# Designing a minibinder against a DUF1840 protein

The target is a DUF1840 domain-containing protein from the bacterial family Alcaligenaceae. Its binding site centers on strands carrying the hydrophobic Leu2, Val13, Leu14, Met15 and Phe16. Around them are Glu12 in a loop, a C-terminal tail ending in Trp115, and a helical region carrying Arg87 and Arg88.

Target sequence: MLVVFHSKAAAEVLMFKEHALPILKAAGKPYTDSMPDRGVITRDQLAQAIAGIENAISANPDSAIPFDNDQNDSKEHPVSQAVSFRRRAWPLLAMLKLSRDEDADVLWEPAPTTW

The binder is an 86-residue helical protein that meets this site with its second and third helices.

Starting binder: DDDDEEEDEFIEMFYQMVEQQAEIALDELQEAADNLSDEEVEYFRHLIKMIMKFLNRNRDKLSKANYFNLLDILQLIIKYLKKKAQ

A model of the two together, with the target as the first chain:
């Protein structure tokens, strides 16, 4: 399932929920195994969210995810997951920083499935 | 202070890269179709189309990082479909 992040301060960010979950956990959300389809990072939470995501990128981005040696089953190596986390987090991190500067909330909702 | 001209040039390049990856994803969906249910085929088709509609509505506003994010999404879809086609 894809979600879209919105802020008046930045372009939209599209992301799989399973990729958004670890980023939102780093941002300080109390999620464990799942996240809601809709939510908000309020302007008062932005500084904490930014700091949490930056710490996750720099401190230990590739730890805690079990390595699977069966590469033919399309599972990613832990190094690829670490690079993917930083790379996937960067657009949302940029949105959070712009939103902090503009004193704006950041919201997310399900991406539309029909056009 | 900015670099609007350089940014516009890379936007067109990355837009074409995302478009190419979406075409590859549709080709891989065709190759995997016999190994997927009809609902799974329609799910992935709609998913790829949604990514392209997002791109088209936002293309002039997206940064390099946003474009890399779209490429990553499409690459995961392609990897999954390639595995299903085996």
């Amino acid at each position: 399932m894809l979600v879209v992040f919105h802020s008046k301060a930045a372009a939209e960010v599209l992301m799989f929920k399973e990729h958004a979950l670890p980023i939102l956990k780093a941002a300080g959300k109390p999620y464990t195994d799942s996240m809601p389809d809709r939510g908000v990072i309020t302007r008062d939470q932005l500084a904490q969210a930014i700091a949490g995501i930056e710490n996750a990128i720099s401190a230990n981005p590739d730890s805690a995810i079990p390595f699977d040696n069966d590469q033919n089953d399309s599972k990613e190596h832990p190094v690829s997951q670490a690079v993917s986390f930083r790379r996937r987090a960067w657009p949302l991190l940029a949105m959070l920083k712009l939103s902090r500067d503009e004193d704006a909330d950041v919201l997310w909702e399900p991406a539309p499935t029909t056009w | 202070d900015d670099d609007d001209e350089e940014e516009d040039e890379f936007i067109e390049m990355f837009y074409q890269m995302v478009e190419q990856q979406a075409e590859i994803a549709l080709d891989e969906l065709q190759e995997a179709a016999d190994n997927l249910s009809d609902e799974e085929v329609e799910y992935f088709r709609h998913l790829i189309k949604m990514i392209m509609k997002f791109l088209n509505r936002n293309r002039d506003k997206l940064s390099k990082a946003n474009y890399f994010n779209l490429l990553d999404i499409l690459q995961l879809i392609i990897k999954y479909l390639k595995k299903k086609a085996q």

All structures and outcomes here are computed, not measured in a laboratory. At each step, a script mutates the best design so far, called the parent, and the variant is compared with it.

## Asn58His

Does Asn58His give the target a stronger partner than the parent? No, the prediction is a weaker one.

The binder's Asn58, on helix 2, hydrogen bonds to the target's Glu12. Histidine keeps that bond and also rests against the glutamate, but the binder's Arg57 loses its salt bridge to Glu12, and Asn66 its hydrogen bond to the Glu12 backbone. The bulkier ring probably disturbs this polar cluster, so the starting design stays.

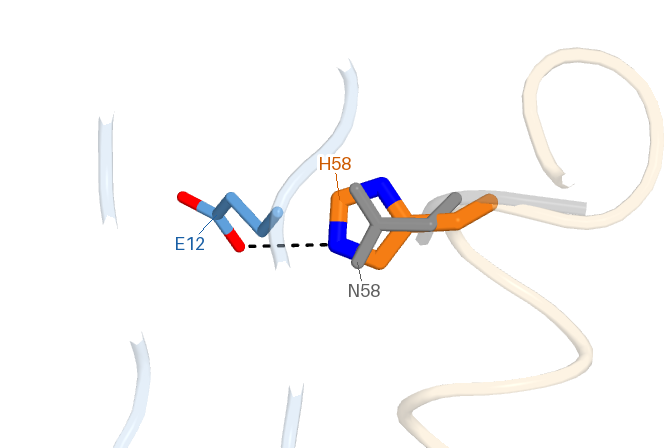
Asn58His beside the target's Glu12, with the old side chain in gray, the new one in orange and target residues in blue. The close-ups each come from a single predicted structure, whose polar contacts are dashed; only those that persist from model to model count as bonds in the text.

## Phe54Met/Lys61Ser

Does Phe54Met/Lys61Ser make the binder stickier to the target? No, it is predicted to be far less sticky.

On helix 2, the binder's Phe54 lies against the target's Glu12, Val13 and Leu14, while Lys61 only grazes Ala11. The variant cannot be placed reliably on the target. Trading a broad ring for a flexible chain is a plausible cause, but this step cannot separate the two mutations. Neither is kept.

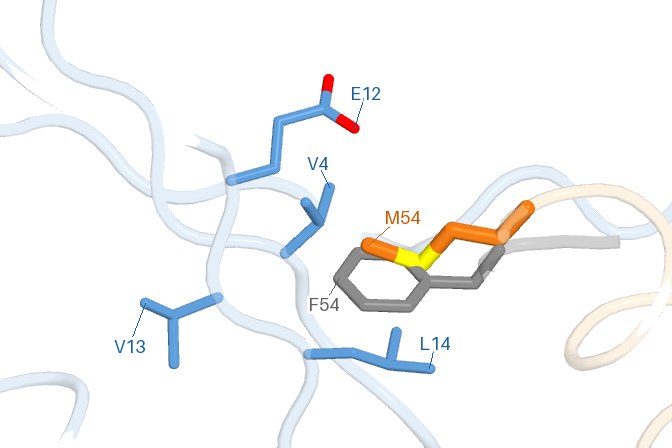
Phe54Met with the target's Val4, Glu12, Val13 and Leu14.

## Leu70Asp

What does Leu70Asp do to the strength of the complex? It weakens the modelled complex severely.

The binder's Leu70, on helix 3, sits against the target's Leu14. With aspartate there, no dependable binding arrangement emerges. Burying a carboxylate against a hydrocarbon strips away its water and offers nothing in return, which likely explains the loss. Leucine stays.

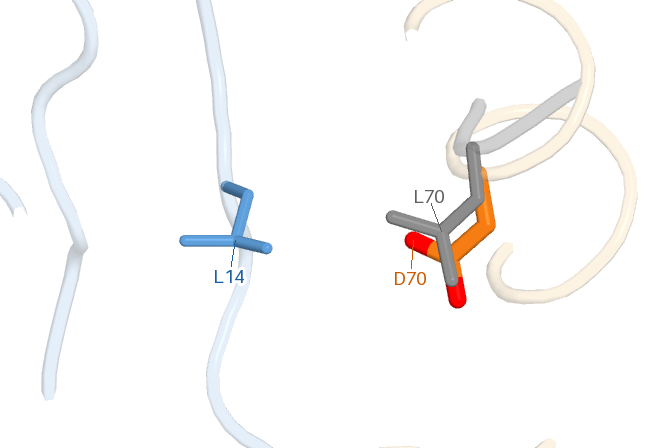
Leu70Asp next to the target's Leu14.

## Asn69Asp

Does the Asn69Asp variant lose or gain affinity? It loses a great deal of predicted affinity.

The binder's Asn69, on helix 3, hydrogen bonds to the backbone of the target's Leu14. Aspartate is nearly the same shape, yet the variant finds no convincing position on the target. An amide can both donate and accept hydrogen bonds, whereas a carboxylate only accepts, and its charge may be unwelcome so near the strand. Asparagine remains.

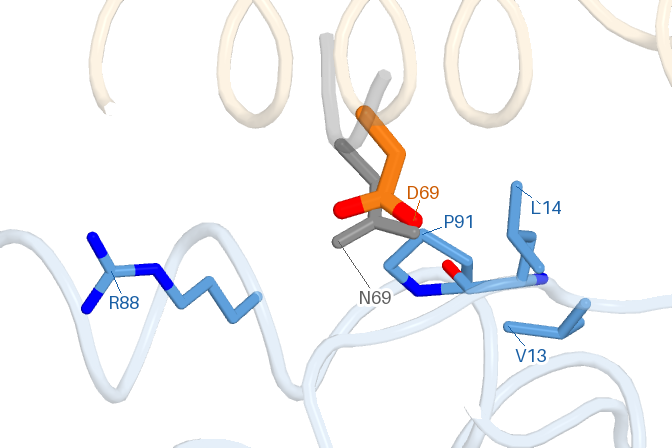
Asn69Asp among the target's Val13, Leu14, Arg88 and Pro91.

## Lys64Ala/Asn66Ser

Does Lys64Ala/Asn66Ser improve complementarity at the interface? Yes, predicted binding improves, and this variant becomes the parent.

Both positions are on the binder's helix 3. Residue 64 makes no lasting target contact as lysine or alanine. Asn66 gives up its hydrogen bond to the backbone of the target's Glu12, and the serine just brushes Pro91. Elsewhere, the binder's Asp72 gains a salt bridge to the target's Arg88, while its Leu47 loses touch with Phe16. The helix may settle better against the target's arginines, though neither mutation can be credited alone.

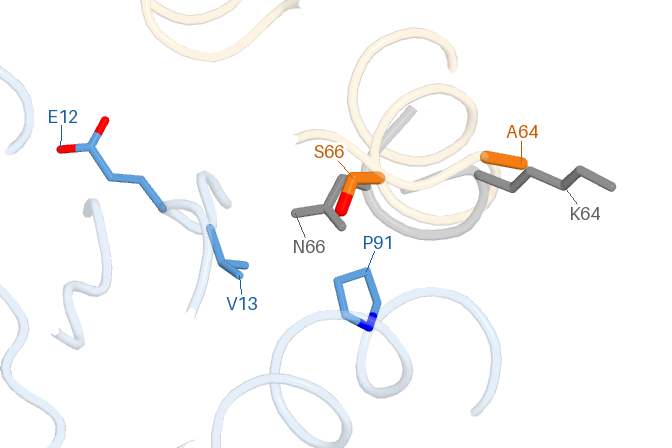
Lys64Ala/Asn66Ser with the target's Glu12, Val13 and Pro91.

## Asp72Gln

Does Asp72Gln offer the target a stronger partner? No, a far weaker one is predicted.

Neutral glutamine cannot make the salt bridge that joins Asp72, on the binder's helix 3, to the target's Arg88, and it only skims Arg87. The binder shifts, picking up contacts with the target's Phe16, Val79 and Pro91, while its Phe54 leaves Val13 and its Ile73 leaves Leu2. The negative charge appears to anchor this helix, and Asp72 is retained.

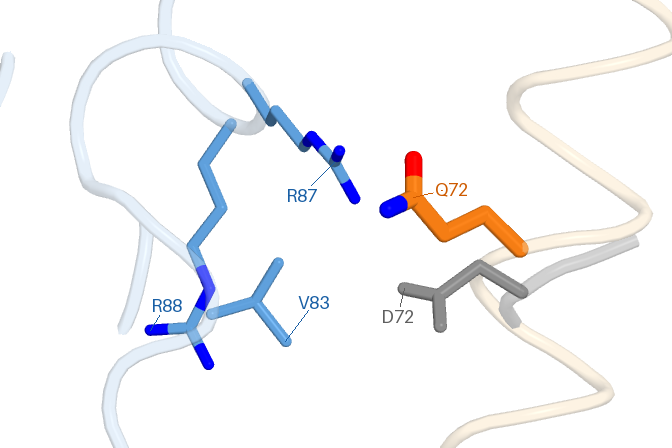
Asp72Gln near the target's Val83, Arg87 and Arg88.

## Ile73Met

Is the binder stickier with Ile73Met? Yes, it is predicted to be stickier, and the mutation carries forward.

Ile73, on the binder's helix 3, touches the target's Leu2, Leu14 and Phe16. Methionine trades Leu2 for Met15, so it lies along Leu14, Met15 and Phe16. The binder's Leu47 also regains Phe16, although its Ile51 loses Leu2. A longer, unbranched side chain probably follows this strand more comfortably while keeping the contact hydrophobic.

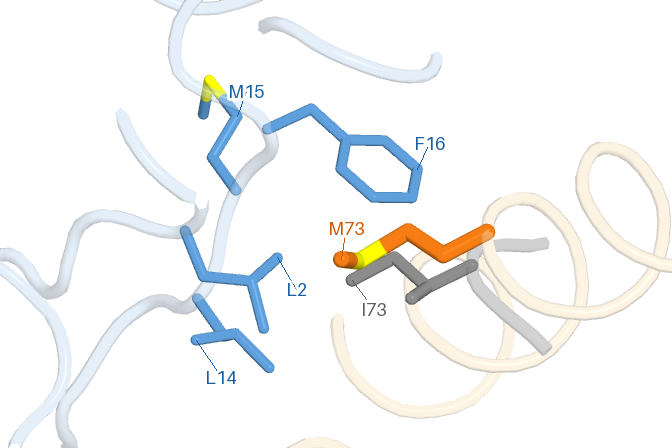
Ile73Met with the target's Leu2, Leu14, Met15 and Phe16.

## Lys53Arg

What does Lys53Arg do to the strength of the complex? Nothing notable, according to the prediction.

The binder's Lys53, on helix 2, leans on the target's Trp115, and arginine does the same. Both are long, positively charged side chains that can lie across an indole ring, so they seem interchangeable here. The parent keeps its lysine.

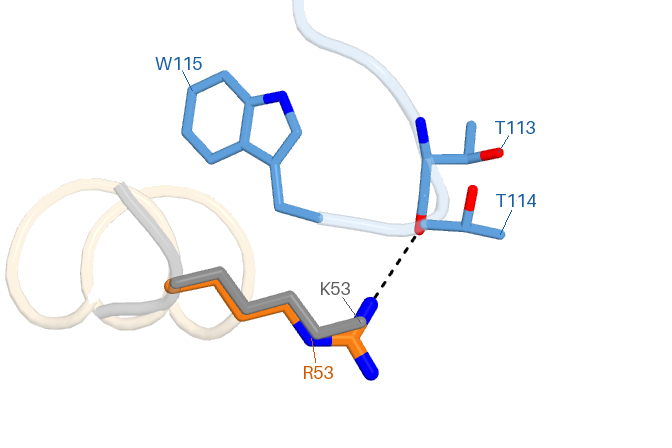
Lys53Arg beside the target's Thr113, Thr114 and Trp115.

## Phe54Ala

Does the Phe54Ala variant gain affinity or lose it? Its computed affinity falls sharply.

In this parent, the binder's Phe54 reaches the target's Trp115 as well as Glu12, Val13 and Leu14. Alanine's methyl group cannot span that surface, and the model no longer settles on a trustworthy complex. With no second mutation involved, this points to the ring as a mainstay of the interface. The parent stands.

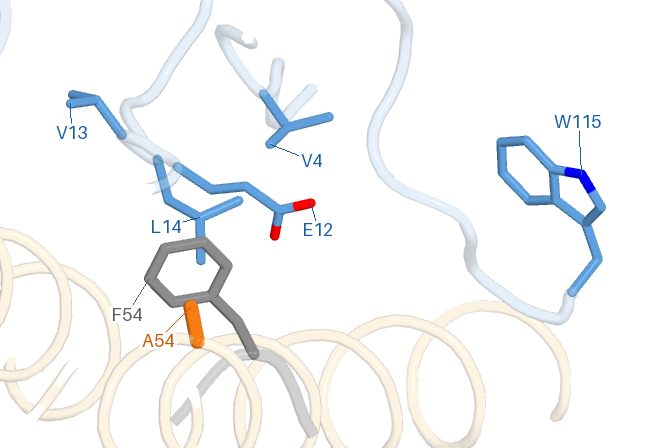
Phe54Ala with the target's Val4, Glu12, Val13, Leu14 and Trp115.

## Gln16Ala

Does Gln16Ala improve the fit to the target? No, predicted binding is essentially unchanged.

Position 16 is on the binder's helix 1, and neither glutamine nor alanine makes sustained contact with the target. Both suit a helix, so there is little reason to expect a difference. The mutation is not adopted.

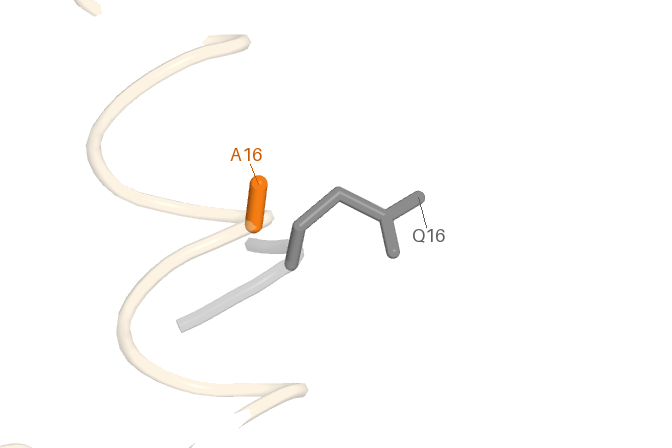
Gln16Ala, with no target residue close enough to draw.

## Phe54Tyr

Does Phe54Tyr make a stronger partner for the target? No, the prediction is an equivalent one.

Tyrosine preserves the ring's contacts with the target's Glu12, Val13, Leu14 and Trp115, and adds a hydrogen bond to the Glu12 backbone. The binder's Lys61 comes to rest on the target's Ala11, and its Asn69 switches backbone partners from Leu14 to Arg87. The aromatic ring seems to be what counts, and the new bond may merely repay the cost of taking a hydroxyl out of water. Phenylalanine stays.

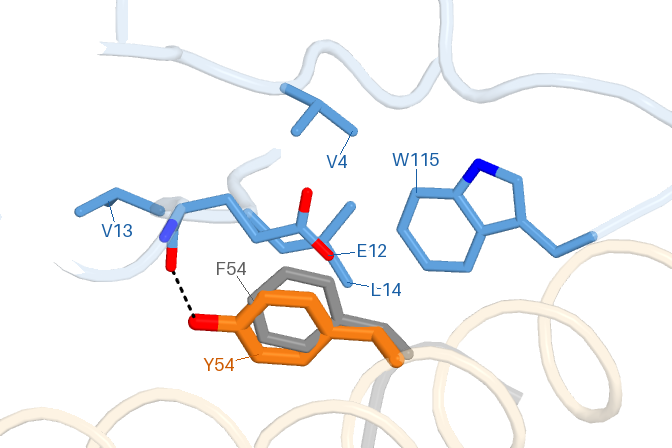
Phe54Tyr with the target's Val4, Glu12, Val13, Leu14 and Trp115.

## Lys79Leu

Does Lys79Leu make the binder stickier? No, it is much less sticky in the prediction.

Neither lysine nor leucine at this spot on the binder's helix 3 keeps in contact with the target, yet the variant binds in a different arrangement. The contacts do not explain why. Lys79 is left in place.

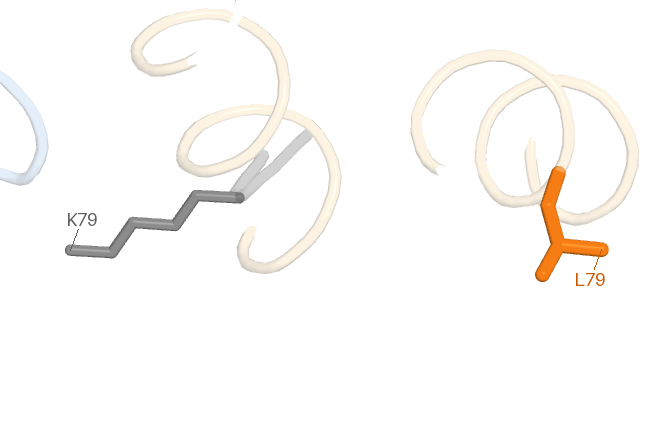
Lys79Leu, with the old binder laid onto the new pose and no target residue near enough to draw.

## Met50Ile

How does Met50Ile affect the strength of the complex? It strengthens the modelled complex, and the variant becomes the parent.

Met50, on the binder's helix 2, lies against Ala111, Thr113 and Trp115 in the target's tail. Isoleucine keeps Ala111 and exchanges the others for Leu2, while the binder's Asn69 moves its hydrogen bond from the target's Leu14 backbone to that of Arg87. The compact, branched side chain may fit better between strand and tail. It also restores contact with Leu2, which positions 51 and 73 gave up with Ile73Met.

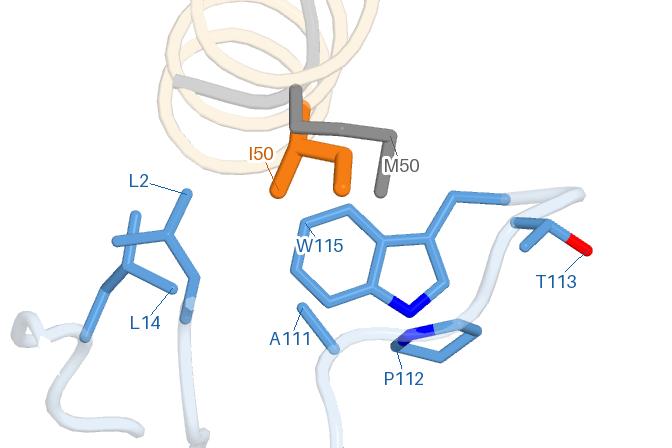
Met50Ile among the target's Leu2, Leu14, Ala111, Pro112, Thr113 and Trp115.

## Lys53Arg alongside Ile50

Does Lys53Arg lose or gain affinity on this parent? Neither, as predicted affinity stays about level.

The binder's arginine still lies on the target's Trp115 and now also hydrogen bonds to the Thr113 backbone. A bond at the edge of an interface competes with water, which may be why it adds so little. Lysine remains.

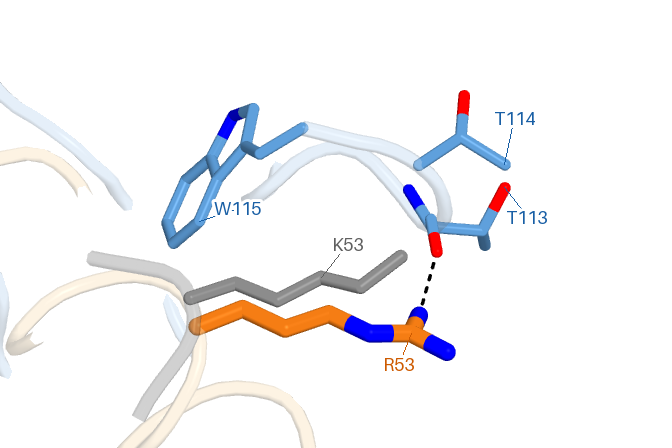
Lys53Arg with the target's Thr113, Thr114 and Trp115.

## Phe54Ile

Does Phe54Ile improve complementarity with the target? No, predicted binding worsens greatly.

Isoleucine keeps the target's Glu12 and Leu14 and reaches Val4, but loses Val13 and Trp115. Elsewhere in the binder, Ile51 meets the target's Leu14, Lys61 meets Ala11, and Asn69 returns from the Arg87 backbone to that of Leu14. Hydrophobicity alone seems insufficient at position 54, since only the flat aromatic side chains hold up among those tried. The mutation is dropped.

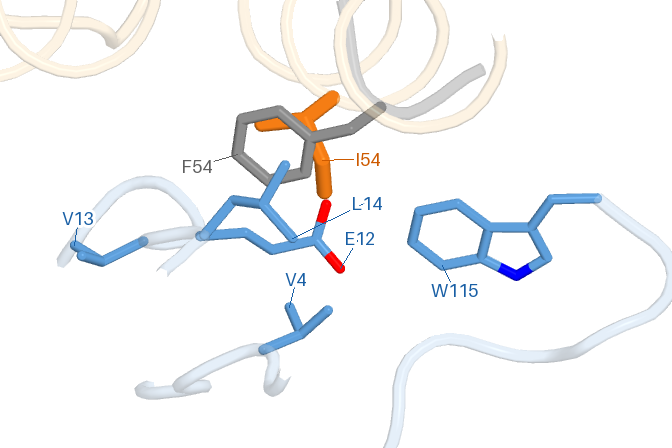
Phe54Ile with the target's Val4, Glu12, Val13, Leu14 and Trp115.

## Asp38Pro/Lys53Arg

Does Asp38Pro/Lys53Arg give the target a stronger partner than the parent? No, the two are predicted to be about equal.

Residue 38, early in the binder's helix 2, has no persistent target contact as aspartate or proline, and helices often tolerate proline near their start. Arg53 again touches the target's Trp115 and bonds to the Thr113 backbone. Since Lys53Arg alone makes little difference, the proline probably makes little too. Neither carries forward.

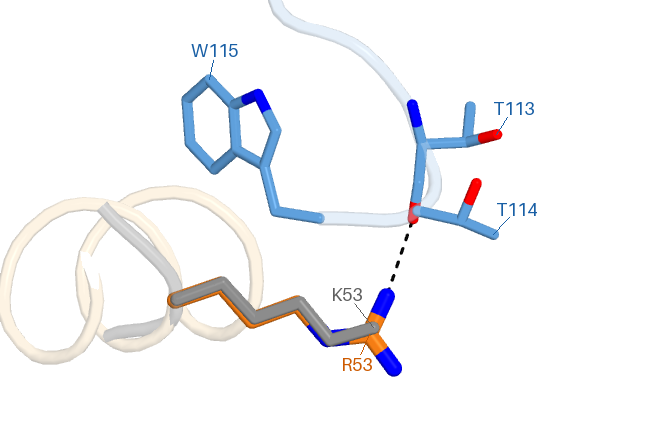
Lys53Arg, from the paired mutation, beside the target's Thr113, Thr114 and Trp115.

## Arg57Glu

Is the binder stickier with Arg57Glu? No, it is predicted to be far less sticky.

Arg57, on the binder's helix 2, forms a salt bridge with the target's Glu12 and rests on Trp115. Glutamate holds on to neither. The binder's Asn58 also loses its bond to Glu12, and its Phe54 loses Trp115. Repulsion between the glutamates likely unsettles this whole edge of the interface, so arginine stays.

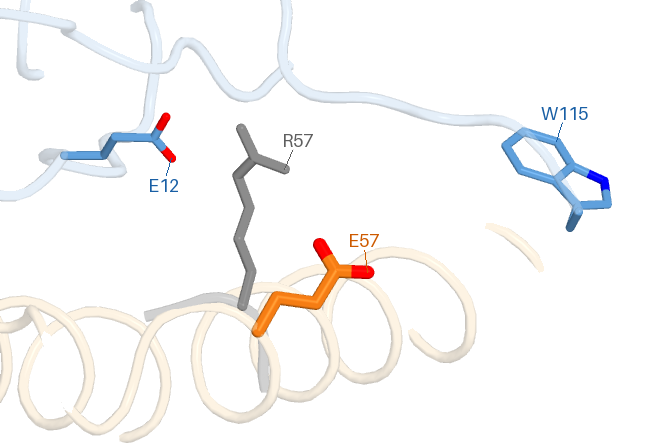
Arg57Glu with the target's Glu12 and Trp115.

## What the target wants

The best design combines Met50Ile, Lys64Ala, Asn66Ser and Ile73Met. It is predicted to bind far better than the starting design, and its interface is modelled with confidence.

Final binder: DDDDEEEDEFIEMFYQMVEQQAEIALDELQEAADNLSDEEVEYFRHLIKIIMKFLNRNRDKLSAASYFNLLDMLQLIIKYLKKKAQ

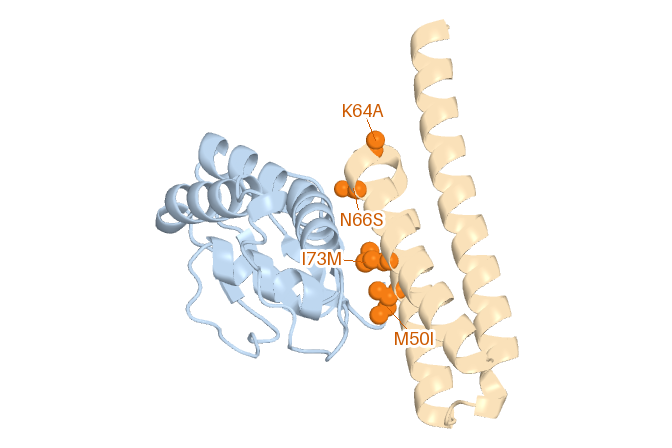
The final complex, with the target in pale blue, the binder in pale orange and side chains that differ from the start as orange spheres.

The predictions favor a hydrophobic center over the target's strands. Binder position 54 needs an aromatic ring, phenylalanine or tyrosine, spanning Glu12, Val13, Leu14 and Trp115. Isoleucine suits position 50, between the target's Leu2 and Ala111, while methionine suits position 73, along Leu14 to Phe16. The binder's Leu47 and Ile77 also cover Phe16, though neither is varied here.

Around that center, they favor matched charges and small amides. The binder's Arg57 and Asn58 hold the target's Glu12, its Asp72 pairs with Arg87 and Arg88, and its neutral Asn69 bonds to the target's backbone. Lysine or arginine serves at position 53 against Trp115, and Ala64 and Ser66 are favored as a pair.

The modelled results argue against a nonaromatic residue at binder position 54, aspartate at 69 or 70, histidine at 58, reversing the charge at 57, and removing it at 72. They also disfavor leucine at 79, even though that position makes no lasting contact with the target.